Engineer: The binder covers a strand and a neighbouring hydrophobic helix face on the target, a 6-phosphogluconate dehydrogenase NADP-binding domain-containing protein from unclassified Acidobacteriota.

The target sequence, possibly a single domain, is: MTRTPVGMIGLGIMGSAMSANLIKAGNDVIGYDILAKRRQAHRRAGGHIARSCSDVGSRASVVMSNRR

The starting 83-residue minibinder is: DEPFGLVVRPGAGSRPTRRAFAEFGRLLAEEIEKAPHGSPRERRRRERLLERKARRARREGLISDDEARILIAFVRAFFALLQ

Backbone model:
């Protein structure tokens, strides 16, 4: 059975660093951020990009959300 | 960069697991706030406590095996940033 993906909303300093560690540990990370540069950096690091926050929630079983 | 608020929640999923995730998110947010004030040894102790809580929630049937694996992955990924 394939592992379910991990969701990350917010790909700023903390979210991208968390995502990189999660990817290194062998997880598929579906991320979203309003800033296209952050989304592109996540893809380059090996992450997958969602179309919206709700898209992350529908595709991932557990979601971390970084807000302020 | 930005002020940081942390929320951990299930994706599209059942309501019985929401409380376990909300508690976990609160505990992890507290560790983020405490991070600058602890020794490496204290941080590892806190990391183990959070992992143990995720395993207990799985054992109690509050979350699935896969959900527990992912929560533990979040804990490990966060504490690795503090090294």
């Amino acid at each position: 059975m394939t592992r379910t993906p991990v969701g990350m909303i917010g790909l700023g300093i903390m979210g991208s660093a968390m995502s990189a560690n999660l990817i290194k540990a062998g997880n598929d990370v579906i991320g979203y951020d309003i800033l296209a540069k952050r989304r592109q950096a996540h893809r380059r690091a090996g992450g997958h990009i969602a179309r919206s926050c709700s898209d992350v929630g529908s595709r991932a079983s557990v979601v971390m959300s970084n807000r302020r | 960069d930005e002020p940081f608020g942390l929320v951990v929640r299930p994706g599209a999923g059942s309501r019985p697991t929401r409380r376990a995730f909300a508690e976990f998110g609160r505990l992890l947010a507290e560790e983020i706030e405490k991070a600058p004030h602890g020794s490496p040894r204290e941080r590892r102790r806190r990391e183990r406590l959070l992992e143990r809580k995720a395993r207990r929630a799985r054992r109690e049937g509050l979350i699935s095996d896969d959900e527990a694996r992912i929560l533990i992955a979040f804990v490990r990924a966060f504490f690795a940033l503090l090294q």

Analyst: The binder pairs its first strand with that target strand and lays its third helix across the hydrophobic face. All structures and binding effects here are computed, not measured.

Engineer: Binder V7 makes a backbone hydrogen bond with target S65, and F74, in the third helix, rests against target V6, L22, V62 and M64. Would I regret ordering V7I with F74L?

Analyst: No, predicted binding improves, making this the running best. L74 keeps those partners except V62. I7 only grazes target V63 and S65, and binder G5 loses its bond to target R67. Leucine may fit the patch more comfortably, but neither mutation is isolated.

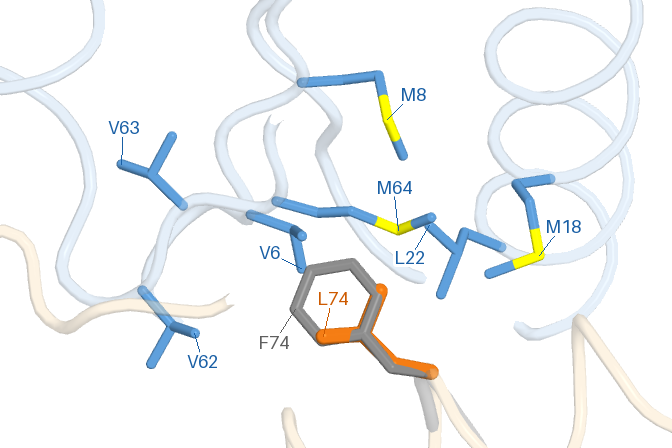
F74L near target V6, L22 and M64, with the old side chain gray, the new one orange and target residues blue. Here and below, any dashes link polar atoms that lie close in one sampled model; a bond that most other predictions lack is treated as absent in the text.

Engineer: In that helix, A73 skims target L22 and N27, while F78 covers target M14 and M18. If A73L and F78D were the only differences, would binding stay the same?

Analyst: No, it is predicted to drop sharply, and no reliable pose emerges. Burying a charge against methionines is probably costly, though L73 could also crowd the interface.

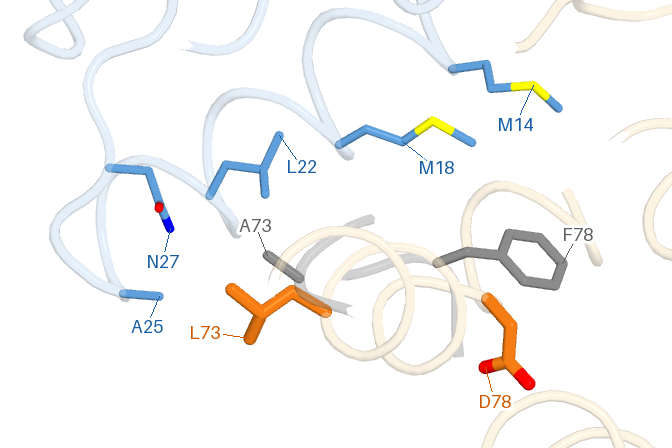
A73L and F78D with target M14, M18, L22 and N27.

Engineer: Third-helix D66 touches and hydrogen-bonds to target T4, and L74 meets target V6, L22 and M64. Describe the affinity change from D66T with L74T.

Analyst: Predicted affinity falls steeply. T66 touches target T4 without the bonds, T74 retains only target M64, and binder E67 leaves target V62. Threonine is plausibly too small and polar for position 74.

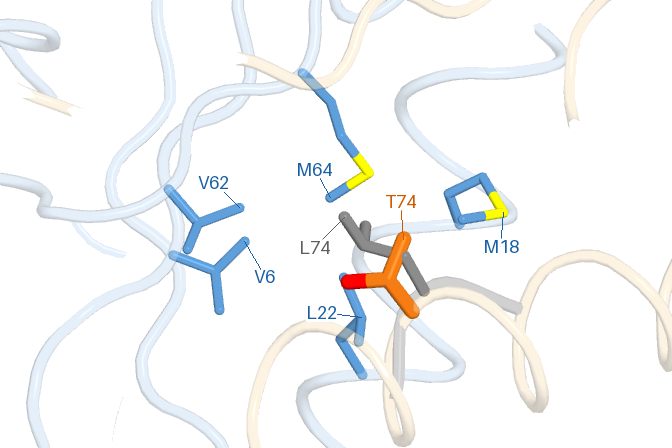
L74T with target V6, L22 and M64.

Engineer: Binder strand residue L6 touches target M64. Helical A77 meets target M18 and L22, with a backbone bond to target N21. Are L6I and A77L a pair I'd regret?

Analyst: Probably; modelled binding gets far worse. I6 keeps its partner, while L77 lies against target N21 and L22, losing M18 and the bond. Despite some new contacts elsewhere, leucine may be too bulky where the helix approaches so closely.

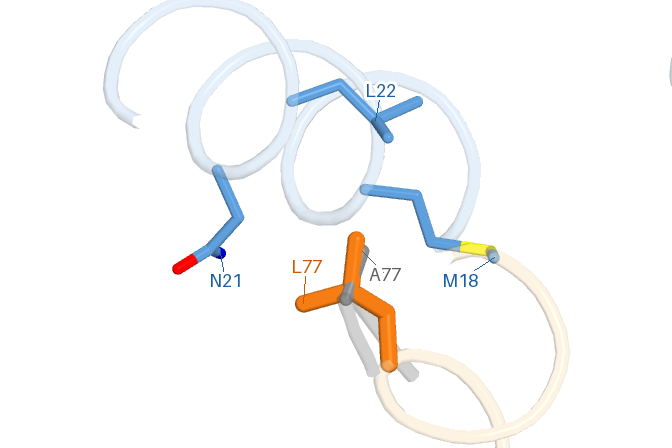
A77L with target M18, N21 and L22.

Engineer: Third-helix R69 lies against the like-charged target R3 and bonds to target N27. L74 still meets target V6, L22 and M64. With just R69W and L74R, would binding hold?

Analyst: No, a large decrease is expected, with no dependable pose. Arginine at 74 would put a charge into a hydrophobic patch, a likely penalty whatever tryptophan contributes.

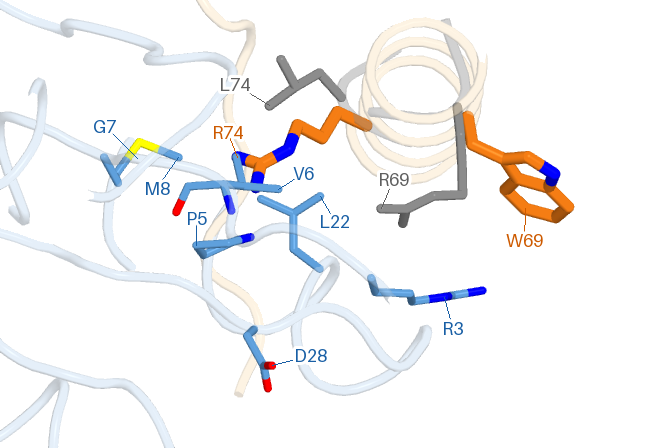
L74R and R69W laid onto the earlier design's pose, near target R3, V6 and L22.

Engineer: Binder loop residue E2 has no steady partner, and D66 bonds to target T4. How does affinity respond to E2L with D66H?

Analyst: Predicted affinity holds about steady, so the running best stays. L2 brushes target R67, H66 touches target T4 without bonding, and binder L81 loses target M18. The D66 bonds seem dispensable, which points toward L74T in the earlier threonine variant.

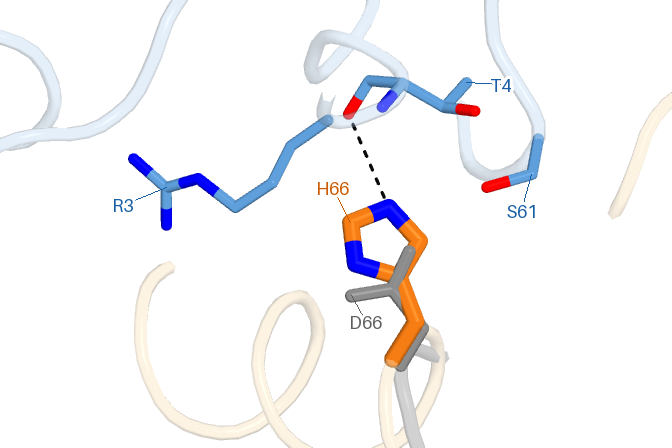
D66H with target R3, T4 and S61.

Engineer: Binder L6 contacts target M64, and helical I70 contacts target V6 and V62. Would I regret L6V plus I70V?

Analyst: Not really; computed binding is about unchanged, though neither is kept. Position 70 retains both partners, while position 6 only skims target V62, V63 and M64. Both apparently tolerate a smaller hydrophobic residue.

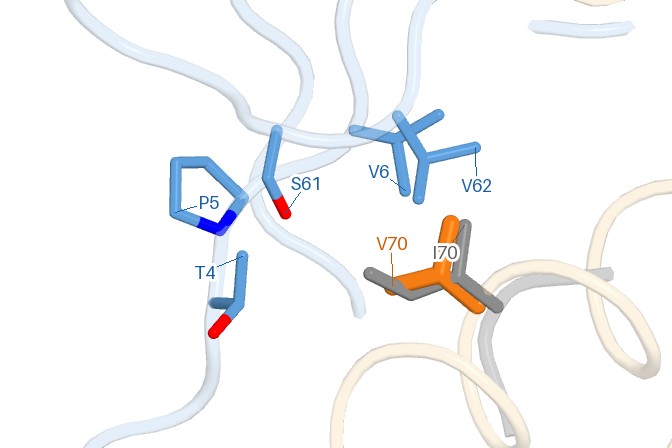
I70V with target V6 and V62.

Engineer: Neither G11, in a binder loop, nor L28, in the first helix, has a steady target contact. Would G11I and L28F leave binding the same?

Analyst: No, it is predicted to increase, and both carry forward. I11 rests against target S61 with a backbone bond, and F28 just reaches target M18 and M64. Larger side chains may fill spare room, although other contacts also come and go.

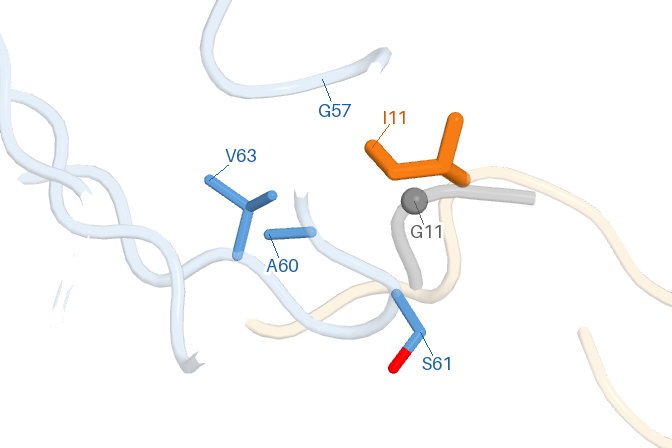
G11I with target G57, A60, S61 and V63.

Engineer: Binder E2 now grazes target G12 and I13, and L81, near the third helix's end, sits against target A17. Describe the effect of E2F with L81D.

Analyst: Predicted affinity falls. F2 finds no steady partner, and D81 only brushes target A17 and N21. Contacts shift elsewhere too, but aspartate probably suits this nonpolar spot poorly.

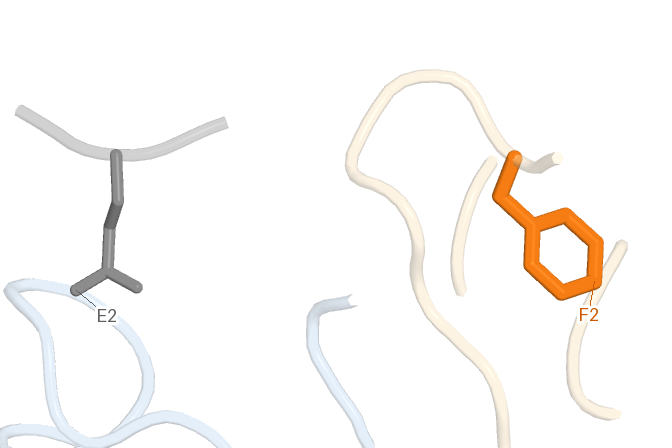
E2F, with the old binder laid onto the new pose and no target residue close enough to draw.

Engineer: Binder loop residue F4 leans on target M14, and helical A80 skims target N21. Is F4I with A80G an order I'd regret?

Analyst: No, modelled binding improves, giving a new running best. I4 lightly touches target S65 and N66, and G80 still skims target N21. Binder E67 and L81 regain target V62 and M18 respectively, so the helix may settle better.

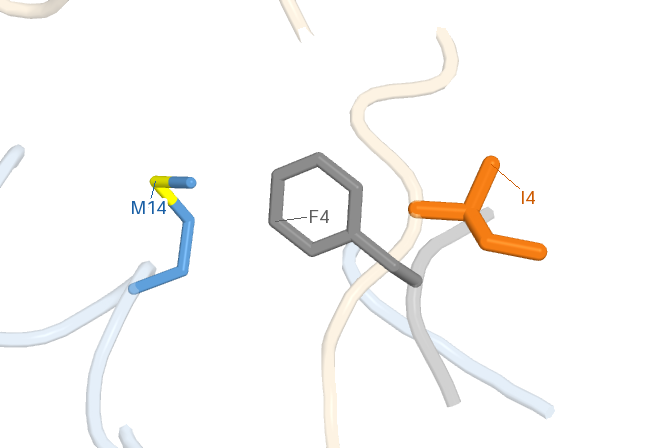
F4I with target M14.

Engineer: Binder loop residue R9 grazes target S61, and F78 spans target M14 and M18. If only R9V and F78L changed, would binding be the same?

Analyst: No, a large decrease is predicted. V9 gains a backbone bond to target S61, but L78 reaches only target M18. The aromatic ring may cover the methionine surface better than leucine or aspartate can.

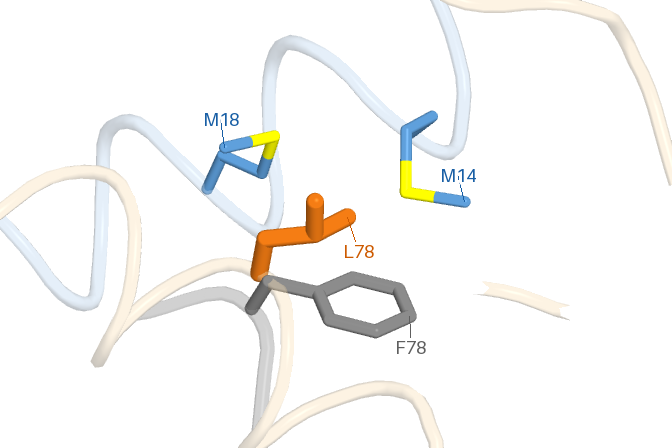
F78L with target M14 and M18.

Engineer: Binder I7 now lies against target M64, and L81 against target A17 and M18. What do I7T and L81A do to affinity?

Analyst: Predicted affinity declines. T7 makes a backbone bond to target S65 as the strand pairing rearranges, and A81 scarcely reaches target A17 and N21. Lost hydrophobic contact at either position could be responsible.

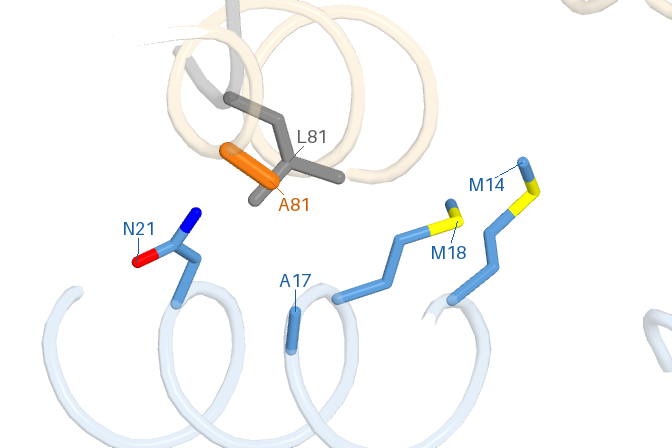
L81A with target A17, M18 and N21.

Engineer: Binder loop residue P3 brushes target N66, and strand residue V8 shares a backbone bond with target V63. Would I regret P3A with V8I?

Analyst: No, expected binding improves, and this becomes the running best. I8 keeps the bond, and A3 grazes target N66, R67 and R68. Such small contact changes don't explain the gain.

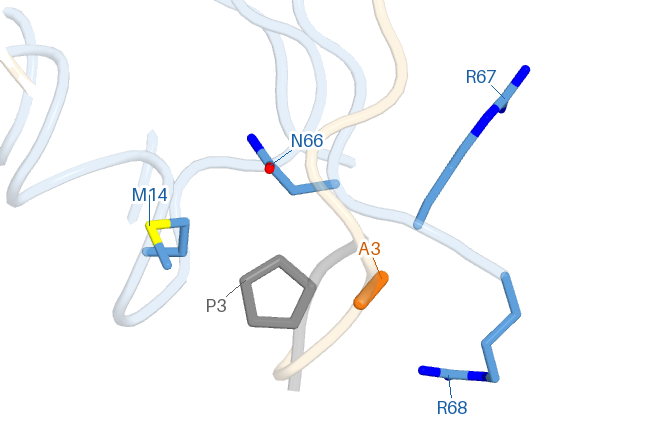
P3A with target N66, R67 and R68.

Engineer: Binder A3 has those light contacts, and L6 now makes a backbone bond to target S65. Would binding be unchanged with A3P and L6F?

Analyst: No, computed binding decreases greatly. P3 brushes target R67 and F6 leans on target M64. Binder I7 takes over the S65 bond, and I8 loses its bond to target V63, suggesting that the strand slips into a less favorable alignment.

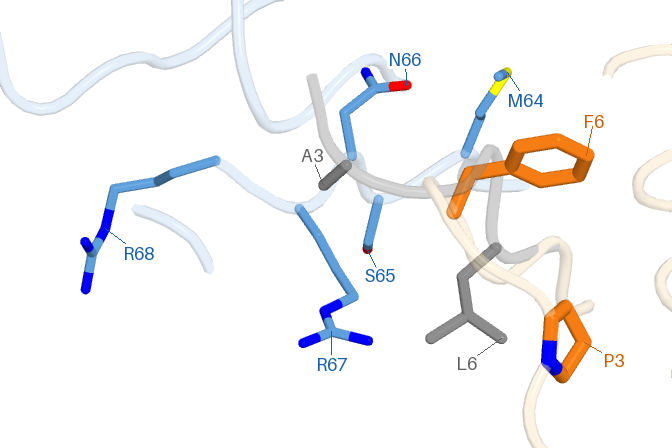
L6F and A3P with target M64, S65 and R67.

Engineer: Binder A3 skims target N66 through R68, and R9 skims target S61. Describe the change from A3Q with R9L.

Analyst: Predicted affinity drops. Q3 gains a backbone bond to target R67, and L9 grazes target S61 through V63. However, binder P10 loses target G57, S61 and V63, which may outweigh the new bond.

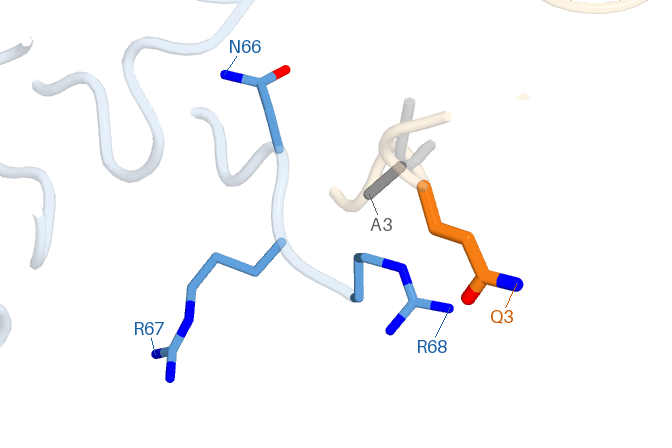
A3Q with target N66, R67 and R68.

Engineer: Binder I8 bonds to target V63, and L81 contacts target A17 and M18. Would I regret ordering I8L with L81M?

Analyst: Probably; predicted binding gets far worse. M81 adds target M14, but L8 loses the bond and merely brushes target V62 and V63. Binder P10 loses target V63, and F28 loses target M64. Beta-branched valine and isoleucine favor strands, so leucine may loosen the pairing, though M81 could share the blame.

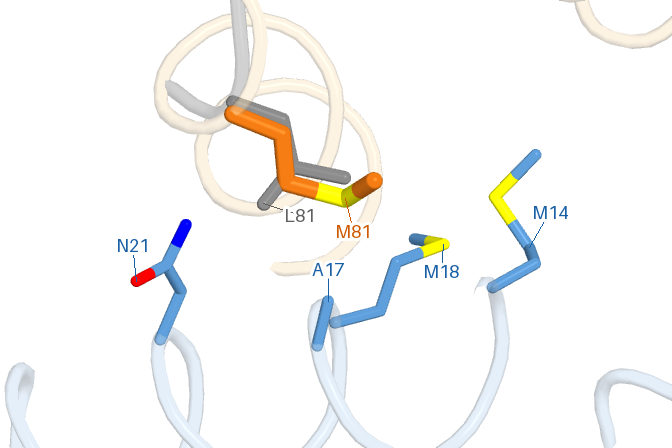
L81M with target M14, A17 and M18.

Engineer: Which design is best overall?

Analyst: The one carrying P3A, F4I, V7I, V8I, G11I, L28F, F74L and A80G. It is predicted to bind far better than the start, with a confidently modelled interface.

Its sequence is: DEAIGLIIRPIAGSRPTRRAFAEFGRLFAEEIEKAPHGSPRERRRRERLLERKARRARREGLISDDEARILIALVRAFFGLLQ

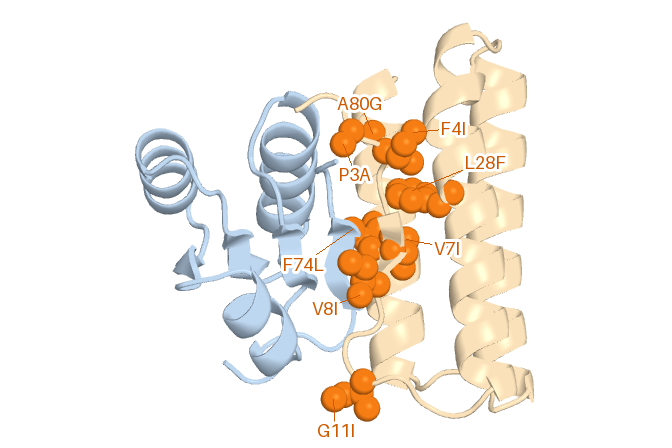
The final complex, with the target pale blue, the binder pale orange and side chains that differ from the start as orange spheres.

Engineer: What does this target want from a binder?

Analyst: The mutations come in pairs, so individual preferences are inferences. The predictions favor a strand whose L6 and I8 backbones bond to target S65 and V63, with a beta-branched residue at 8 and P10 seated against target G57, S61 and V63. Hydrophobic binder I7 and F28 cover target M64, and F21 covers target V62.

Along the binder's third helix, they favor isoleucine or valine at 70, leucine at 74 against target V6, L22 and M64, a small alanine at 77, an aromatic ring at 78 over target M18, and leucine at 81 against target A17 and M18. Hydrogen bonds from binder position 66 appear optional. They disfavor charge at 74, 78 or 81, a small polar residue at 74, shrinking 78 or 81, extra bulk at 6 or 77, and changes that disturb the strand pairing.